Side chains for a minibinder against a Capnocytophaga transposase family protein

A lone tyrosine is the only aromatic residue at this mostly helical site on a DDE transposase family protein from Capnocytophaga. The binder is an 83-residue miniprotein. All structures and outcomes here are computational predictions, untested by experiment.

Target sequence: MARLTNDEKQRLQEYAKLLYVRENITSQTELAQKVGVTVKTIAQWINDGNWERYKRNLVLTRNEQMALLLEELEELNSVIQNKEQGKRYADYKESNIRRNLIKDIKELETKASVSEAINALTGFLNFMRSQNLEKAQEVSHWVDVYIKDKMK

Starting binder: MSEWRKEGIKELKKYIKQIKDEEGKELLERLLDKVENGGDDDLLDIMEFAEYVIKTFEENGEDYDIIIFLAYLLWQILKAIFR

This is the structural model for those sequences.
Amino acid sequence: MARLTNDEKQRLQEYAKLLYVRENITSQTELAQKVGVTVKTIAQWINDGNWERYKRNLVLTRNEQMALLLEELEELNSVIQNKEQGKRYADYKESNIRRNLIKDIKELETKASVSEAINALTGFLNFMRSQNLEKAQEVSHWVDVYIKDKMK
Amino acid sequence: MSEWRKEGIKELKKYIKQIKDEEGKELLERLLDKVENGGDDDLLDIMEFAEYVIKTFEENGEDYDIIIFLAYLLWQILKAIFR
């Protein structure tokens, strides 16, 4: 293989990481062939970049984080309902835990909605810029007002 | 220096102090350097790097407060490109 510039090496490394993490192509031989580098280089990149950590983290999506919070809430509610008859109510600690879980769930839903709105509007305006710069500039003022309002 | 840069630098420094994830901290520090030291000719590069950081933080489950700030910073960069 011809000697790579730093830019070319970085681009190849990013491509290999995408294949490894997102496309689940974990065979080092297959990666080396697809990317055009040695297997030793692929192995070094996987190790040095800790790509298994990134791959594992991809299975913990926001939906999975929400599900974990909801499962904990269900567990707590079950503990309360299994108490002795006449005592099936949250004690002080259990009430605080439940209140915090409910706050966390609501906050995650709200912040996910804000993040999604900002990302969608930014992507839309970037698209508009490529199509008609004057129209994009006109709309961008109102998008800015809306985003600031959503972040309050 | 423009208003969005001043505010962006301030907020980046705040989150760099707060974040516990060392890899995430390193990404925020690189973004801070680009925002502090980049000129208008670098805005597309800064935008692309900010997009990368946002995607990485979303995948790693980083705090939504940081992600919302990064999305807002990305929006400010895009606005600056329009000028």

Each variant is compared with the reference, the best design so far. Initially that is the starting binder, which has no reliable placement on the target.

What does E58L do in the binder's third helix? Computed binding goes down. Leucine removes a negative charge, but neither design docks reliably, so contacts cannot explain the drop.

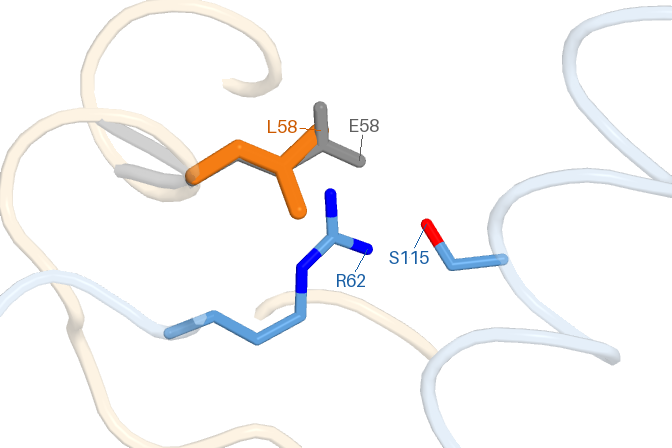
E58L near target Arg62 and Ser115, with the old binder laid onto the new pose, the old side chain gray, the new one orange and target residues blue. In every panel, a dashed line is a polar contact in that particular model; a bond that most other predictions lack is treated as absent in the text.

What about L74P, in the fourth helix? Computed binding stays level, and the reference stands. Proline usually strains a helix, but with neither design settled on the target, there may be little to lose.

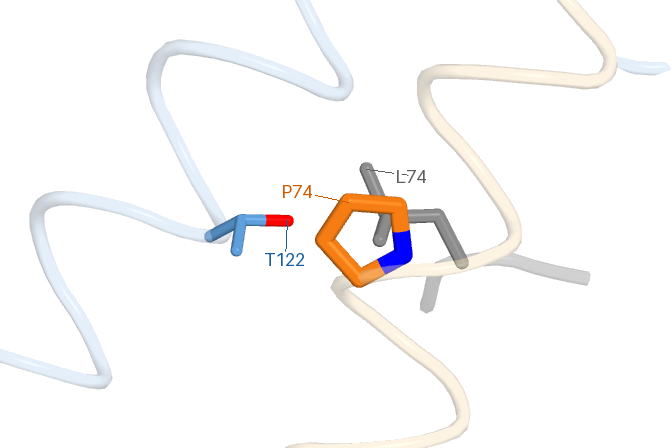
L74P beside target Thr122.

How does Y64E+I68L+A71S fare, all in the fourth helix? Computed binding goes up, and this becomes the reference. The binder now has a defined position. Its Glu64 lies against target Arg62, Leu108 and Ala112, and its Leu68 against target Val114, Ser115 and Met151. Binder Ser71 touches target Ile118 and hydrogen-bonds to Ser115 and Asn119. An acid near arginine, a leucine on hydrophobic groups and a hydroxyl among polar partners all plausibly help, though their effects cannot be separated.

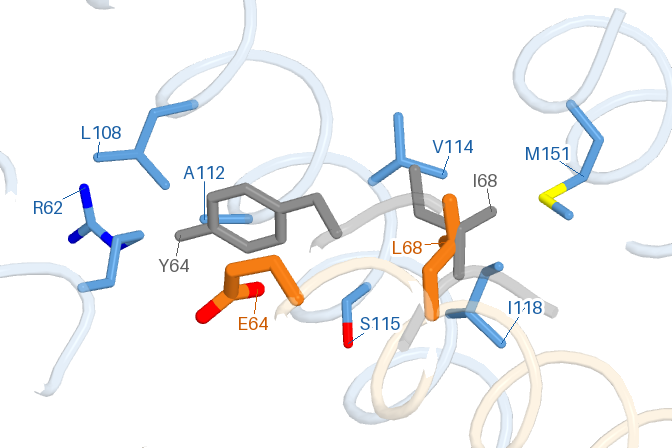
Y64E and I68L among target Arg62, Leu108, Val114, Ser115 and Met151.

What follows from I54P+E62H+I67F? Computed binding goes down sharply. Binder Ile54, Glu62 and Ile67 only graze target Asn119, Val59 and Ser115, respectively, yet the variant loses its reliable placement. Proline may disrupt the third helix, although the other changes could contribute.

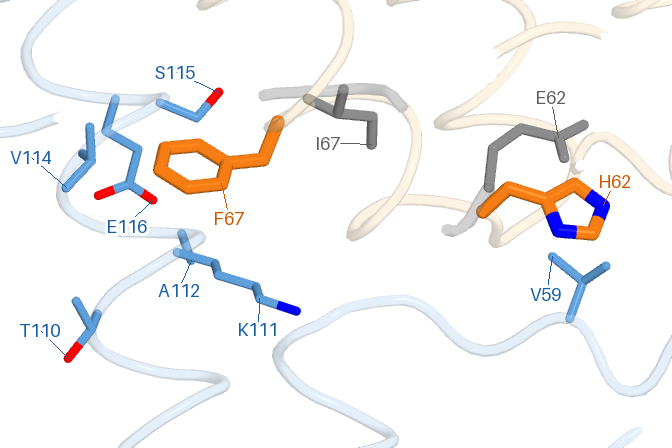
I67F and E62H laid onto the earlier design's pose, near target Val59, Lys111 and Ser115.

Where does E64Q+D65N+S71F lead? Computed binding goes down. Binder Gln64 loses contact with target Ala112, and binder Asn65 trades a salt bridge to target Lys111 for a hydrogen bond. Binder Phe71 touches target Ser115 and Asn119 without serine's hydrogen bonds. Lost charge pairing, added bulk or both may be responsible.

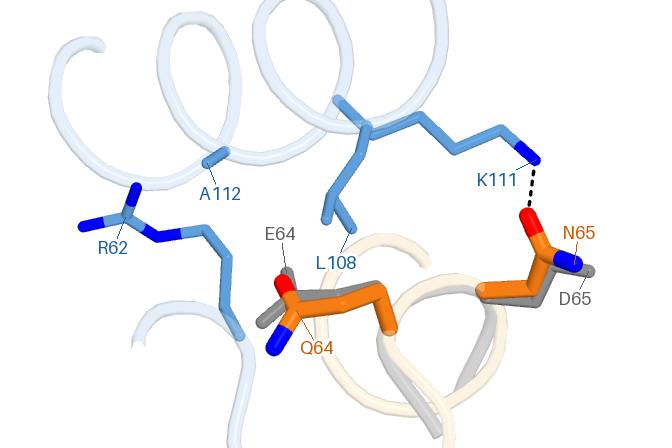
E64Q and D65N with target Arg62, Leu108, Lys111 and Ala112.

What is the effect of W75N? Down goes computed binding, by a wide margin. In the fourth helix, binder Trp75 spans target Thr122, Leu125, Ser140, Val143, Asp144 and Ile147, and hydrogen-bonds to Asp144. Small, polar asparagine probably cannot fill this largely hydrophobic patch, and the variant has no dependable docking position.

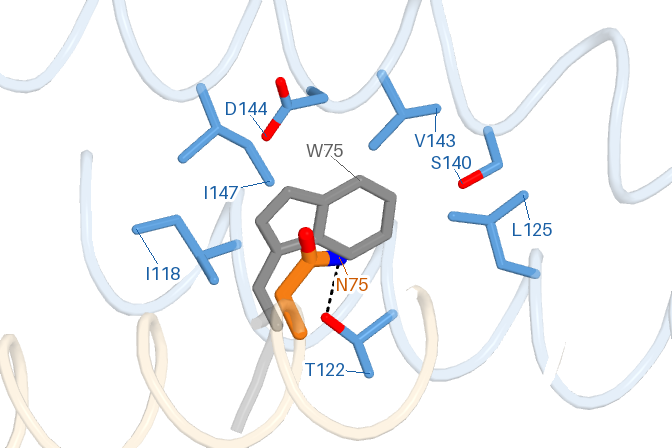
W75N amid target Thr122, Leu125, Val143, Asp144 and Ile147.

How does S71K+Y72N+F82W compare? Computed binding goes down, and the binder's position becomes uncertain. The changes remove binder Ser71's hydroxyl, take the Tyr72 ring off target Ile147 and Met151, and enlarge binder residue 82 beside target Leu125 and Ala136. Any of these could spoil the fit.

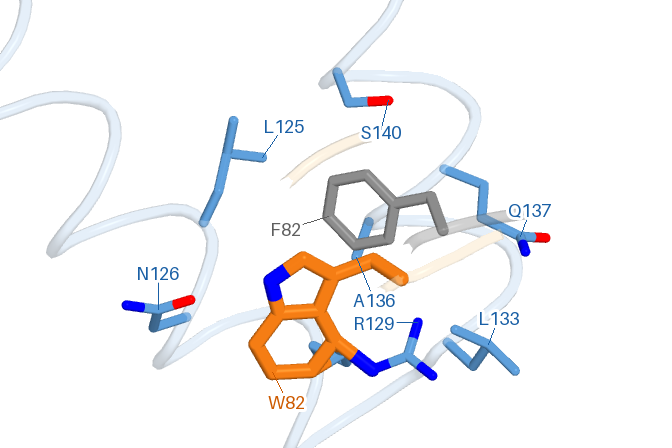
F82W near target Leu125, Arg129, Leu133, Ala136 and Gln137.

And F82L, near the end of the fourth helix? It sends computed binding up and is carried forward. Binder Leu82 keeps phenylalanine's contacts with target Leu125, Arg129, Ala136 and Gln137, including a backbone hydrogen bond to Gln137, while giving up Leu133 and Ser140. The smaller side chain may fit more comfortably, though contacts alone do not explain the gain.

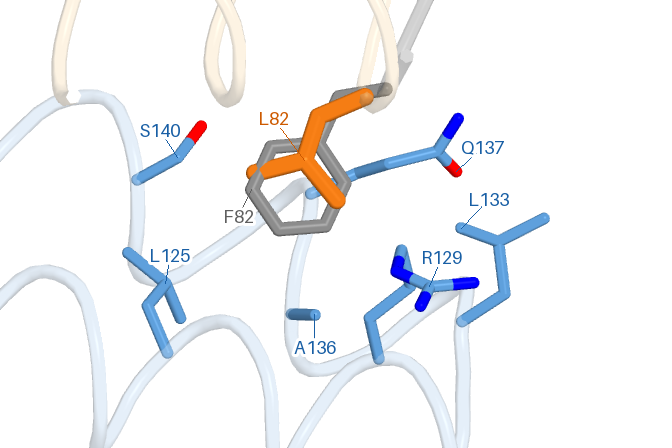
F82L with target Leu125, Arg129, Leu133, Ala136, Gln137 and Ser140.

What comes of I54Q, in the third helix? Computed binding holds steady, so the reference stays. Both side chains merely brush target Asn119, with glutamine also near Ser115. Binder Asp21 and Glu62 gain salt bridges to target Arg53 while binder Leu82 leaves target Leu125, with no evident net benefit.

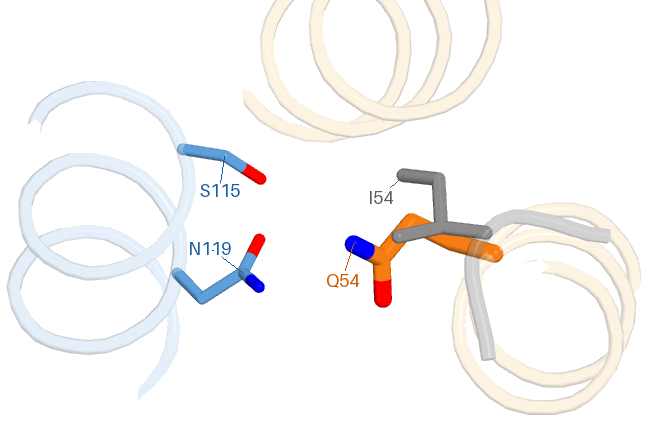
I54Q beside target Ser115 and Asn119.

What happens with N60L, in the same helix? There is little movement in computed binding, and the change is dropped. Binder Asn60 skims target Arg53, Tyr54, Val59 and Leu60. The leucine rests on Arg53 and makes a backbone hydrogen bond to Tyr54, contacts that apparently add little.

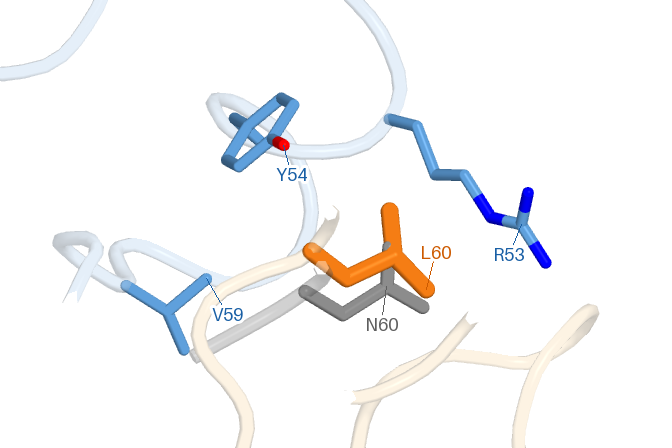
N60L near target Arg53, Tyr54 and Val59.

How does E59K+G61K+L68I turn out? Computed binding goes a long way down. Binder residue 59 loses its backbone hydrogen bond to target Tyr54. In the binder's loop, lysine at 61 touches target Thr61, replacing glycine's backbone hydrogen bond to target Gln65. Binder Ile68 exchanges target Val114 for Lys111. Added positive charge or a less flexible loop could be costly, but this variant cannot distinguish the causes.

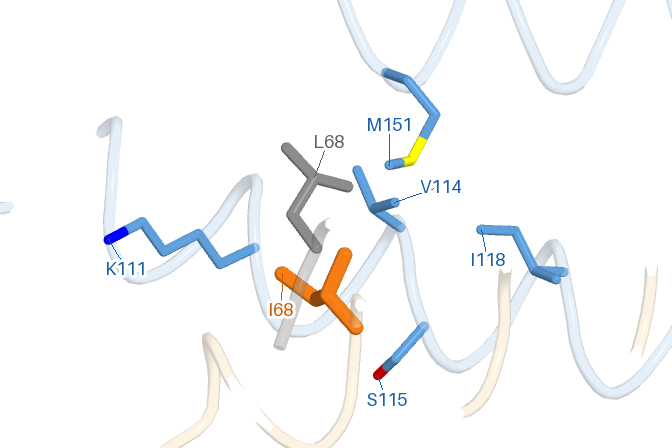
L68I with target Lys111, Val114, Ser115 and Met151.

What does W75Y do? It brings computed binding down. Binder Tyr75 retains the hydrogen bond to target Asp144 and contact with Ile147, but no longer reaches Thr122, Leu125, Ser140 or Val143. Together with W75N, this suggests that tryptophan's broad double ring matters beyond its hydrogen bond.

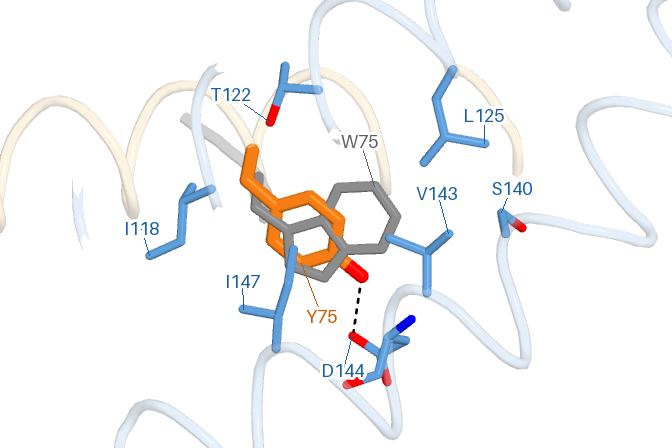
W75Y among target Thr122, Leu125, Ser140, Val143, Asp144 and Ile147.

What about E58K+E59K+L68I? Computed binding is essentially unchanged, and the reference remains. The lysines scarcely reach the target, and binder Ile68 swaps target Met151 for Lys111. Since E59K and L68I are tolerated here, even without the bond to target Tyr54, G61K becomes the likeliest cause of the drop with E59K+G61K+L68I.

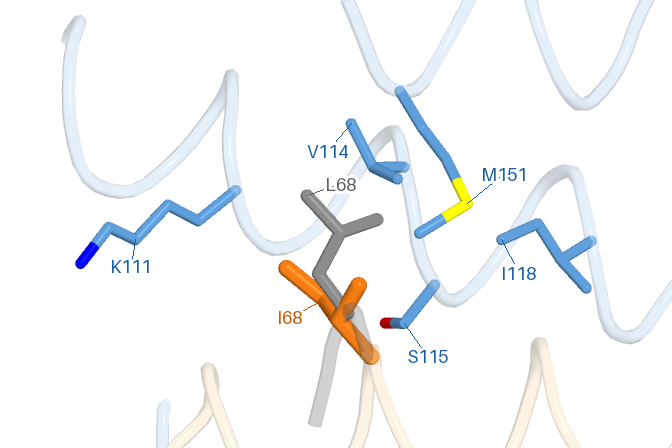
L68I near target Lys111, Val114, Ile118 and Met151.

How does the binder respond to E64Y+D65E+L78I? Its computed binding goes down. Binder Tyr64 removes the negative charge beside target Arg62, and binder Glu65, though still acidic, loses the salt bridge to target Lys111. Binder Ile78 keeps target Thr122 and Asn126 but misses Leu125. Charge, length and branching may each play a part.

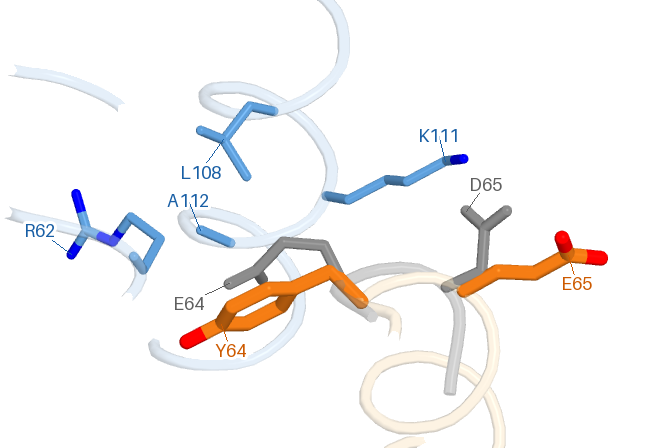
E64Y and D65E beside target Arg62, Leu108, Lys111 and Ala112.

Where does M47Y leave the design? Computed binding is about the same, and methionine stays. From the third helix, binder Tyr47 adds target Thr122 to the existing contact with Asn126, so touching more residues need not improve a prediction.

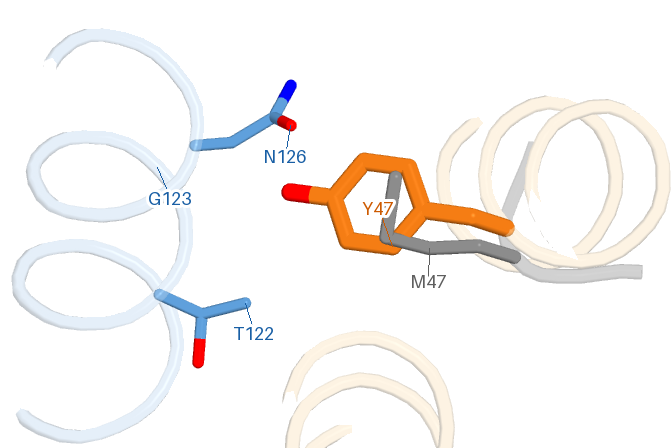
M47Y with target Thr122, Gly123 and Asn126.

What does L68I do alone? Computed binding hardly shifts, and leucine is retained. Isoleucine keeps target Val114 and Ser115 and trades Met151 for Lys111, while binder Ser71 loses its hydrogen bond to target Ser115. Either hydrophobic isomer seems to serve, and that bond appears dispensable here.

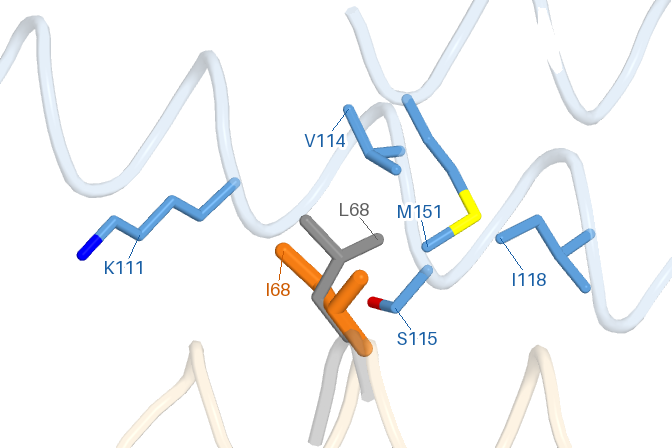
L68I amid target Lys111, Val114, Ser115, Ile118 and Met151.

What results from E62Q, in the loop before the fourth helix? Computed binding goes up, making this the reference. Binder Glu62 has no lasting target contact, and Gln62 only brushes target Val59 and Leu60. A neutral amide may suit these hydrophobic neighbours better, but such faint contacts leave the reason uncertain.

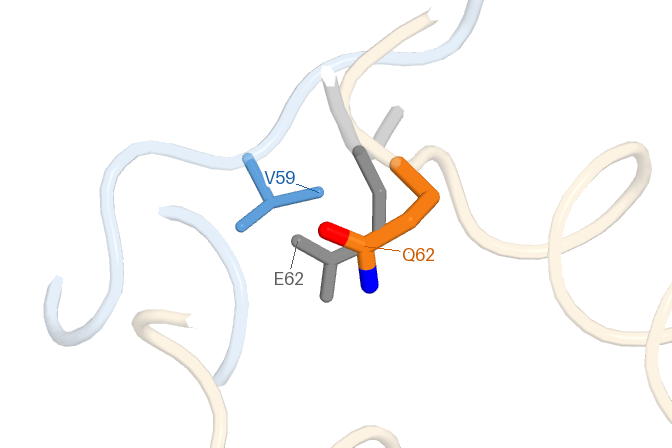
E62Q beside target Val59.

How does E22D+M47R+G61S fare? It takes computed binding steeply down. Binder Asp22, in the second helix, loses a faint contact with target Asn57, and binder Arg47 brings positive charge near target Arg129. Binder Ser61 only grazes the target, while binder Trp75 and Leu82 lose target Thr122 and Leu125, respectively. Repulsion and the loss of glycine's flexibility are both plausible causes.

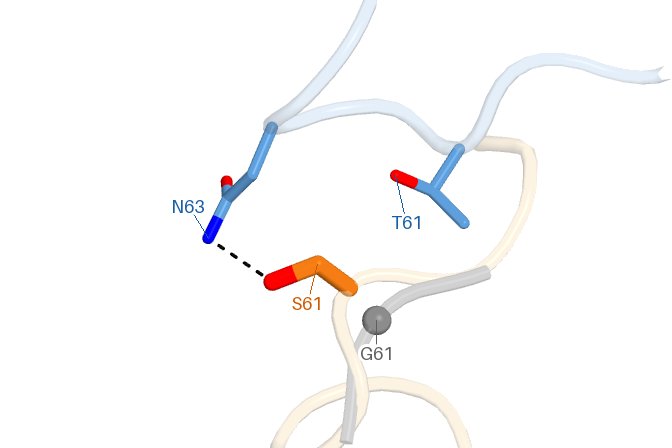
G61S near target Thr61 and Asn63, with the old binder laid onto the new pose.

The best design overall carries E62Q+Y64E+I68L+A71S+F82L. Its computed binding is far above the starting binder's, and its interface is predicted with confidence.

Final binder: MSEWRKEGIKELKKYIKQIKDEEGKELLERLLDKVENGGDDDLLDIMEFAEYVIKTFEENGQDEDIILFLSYLLWQILKAILR

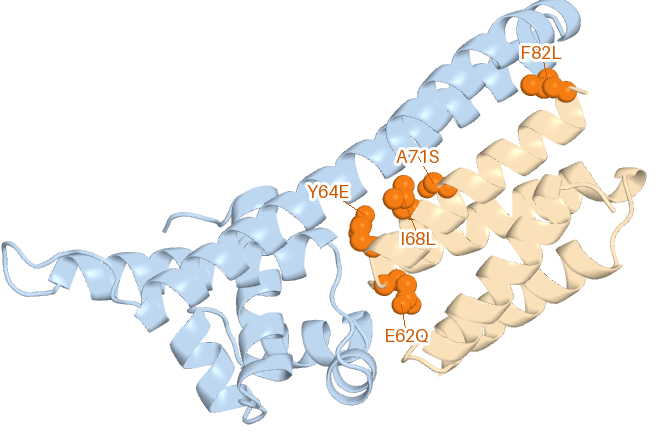
The final complex, with the target pale blue, the binder pale orange and side chains that differ from the start as orange spheres.

The predictions favor an interface carried by the binder's fourth helix. At its centre they prefer Trp75, covering the patch around target Leu125, Val143 and Ile147 and hydrogen-bonding to Asp144. On either side they favor leucine or isoleucine at binder position 68 and leucine over phenylalanine at 82. Binder Tyr72, Leu74 and Leu78 complete the modelled packing.

The favored polar arrangement pairs binder Glu64 with target Arg62, binder Asp65 with target Lys111 and binder Lys79 with target Asp144, and sets the small binder Ser71 beside target Ser115 and Asn119, though none of these is tested alone. In the binder's loop, the predictions prefer neutral glutamine to glutamate at 62. They disfavor shrinking Trp75 and, more tentatively because the evidence comes from combined changes, replacing the acids at 64 and 65, adding bulk at 71, putting proline in the third helix, replacing Gly61 or placing positive charge near target Arg129.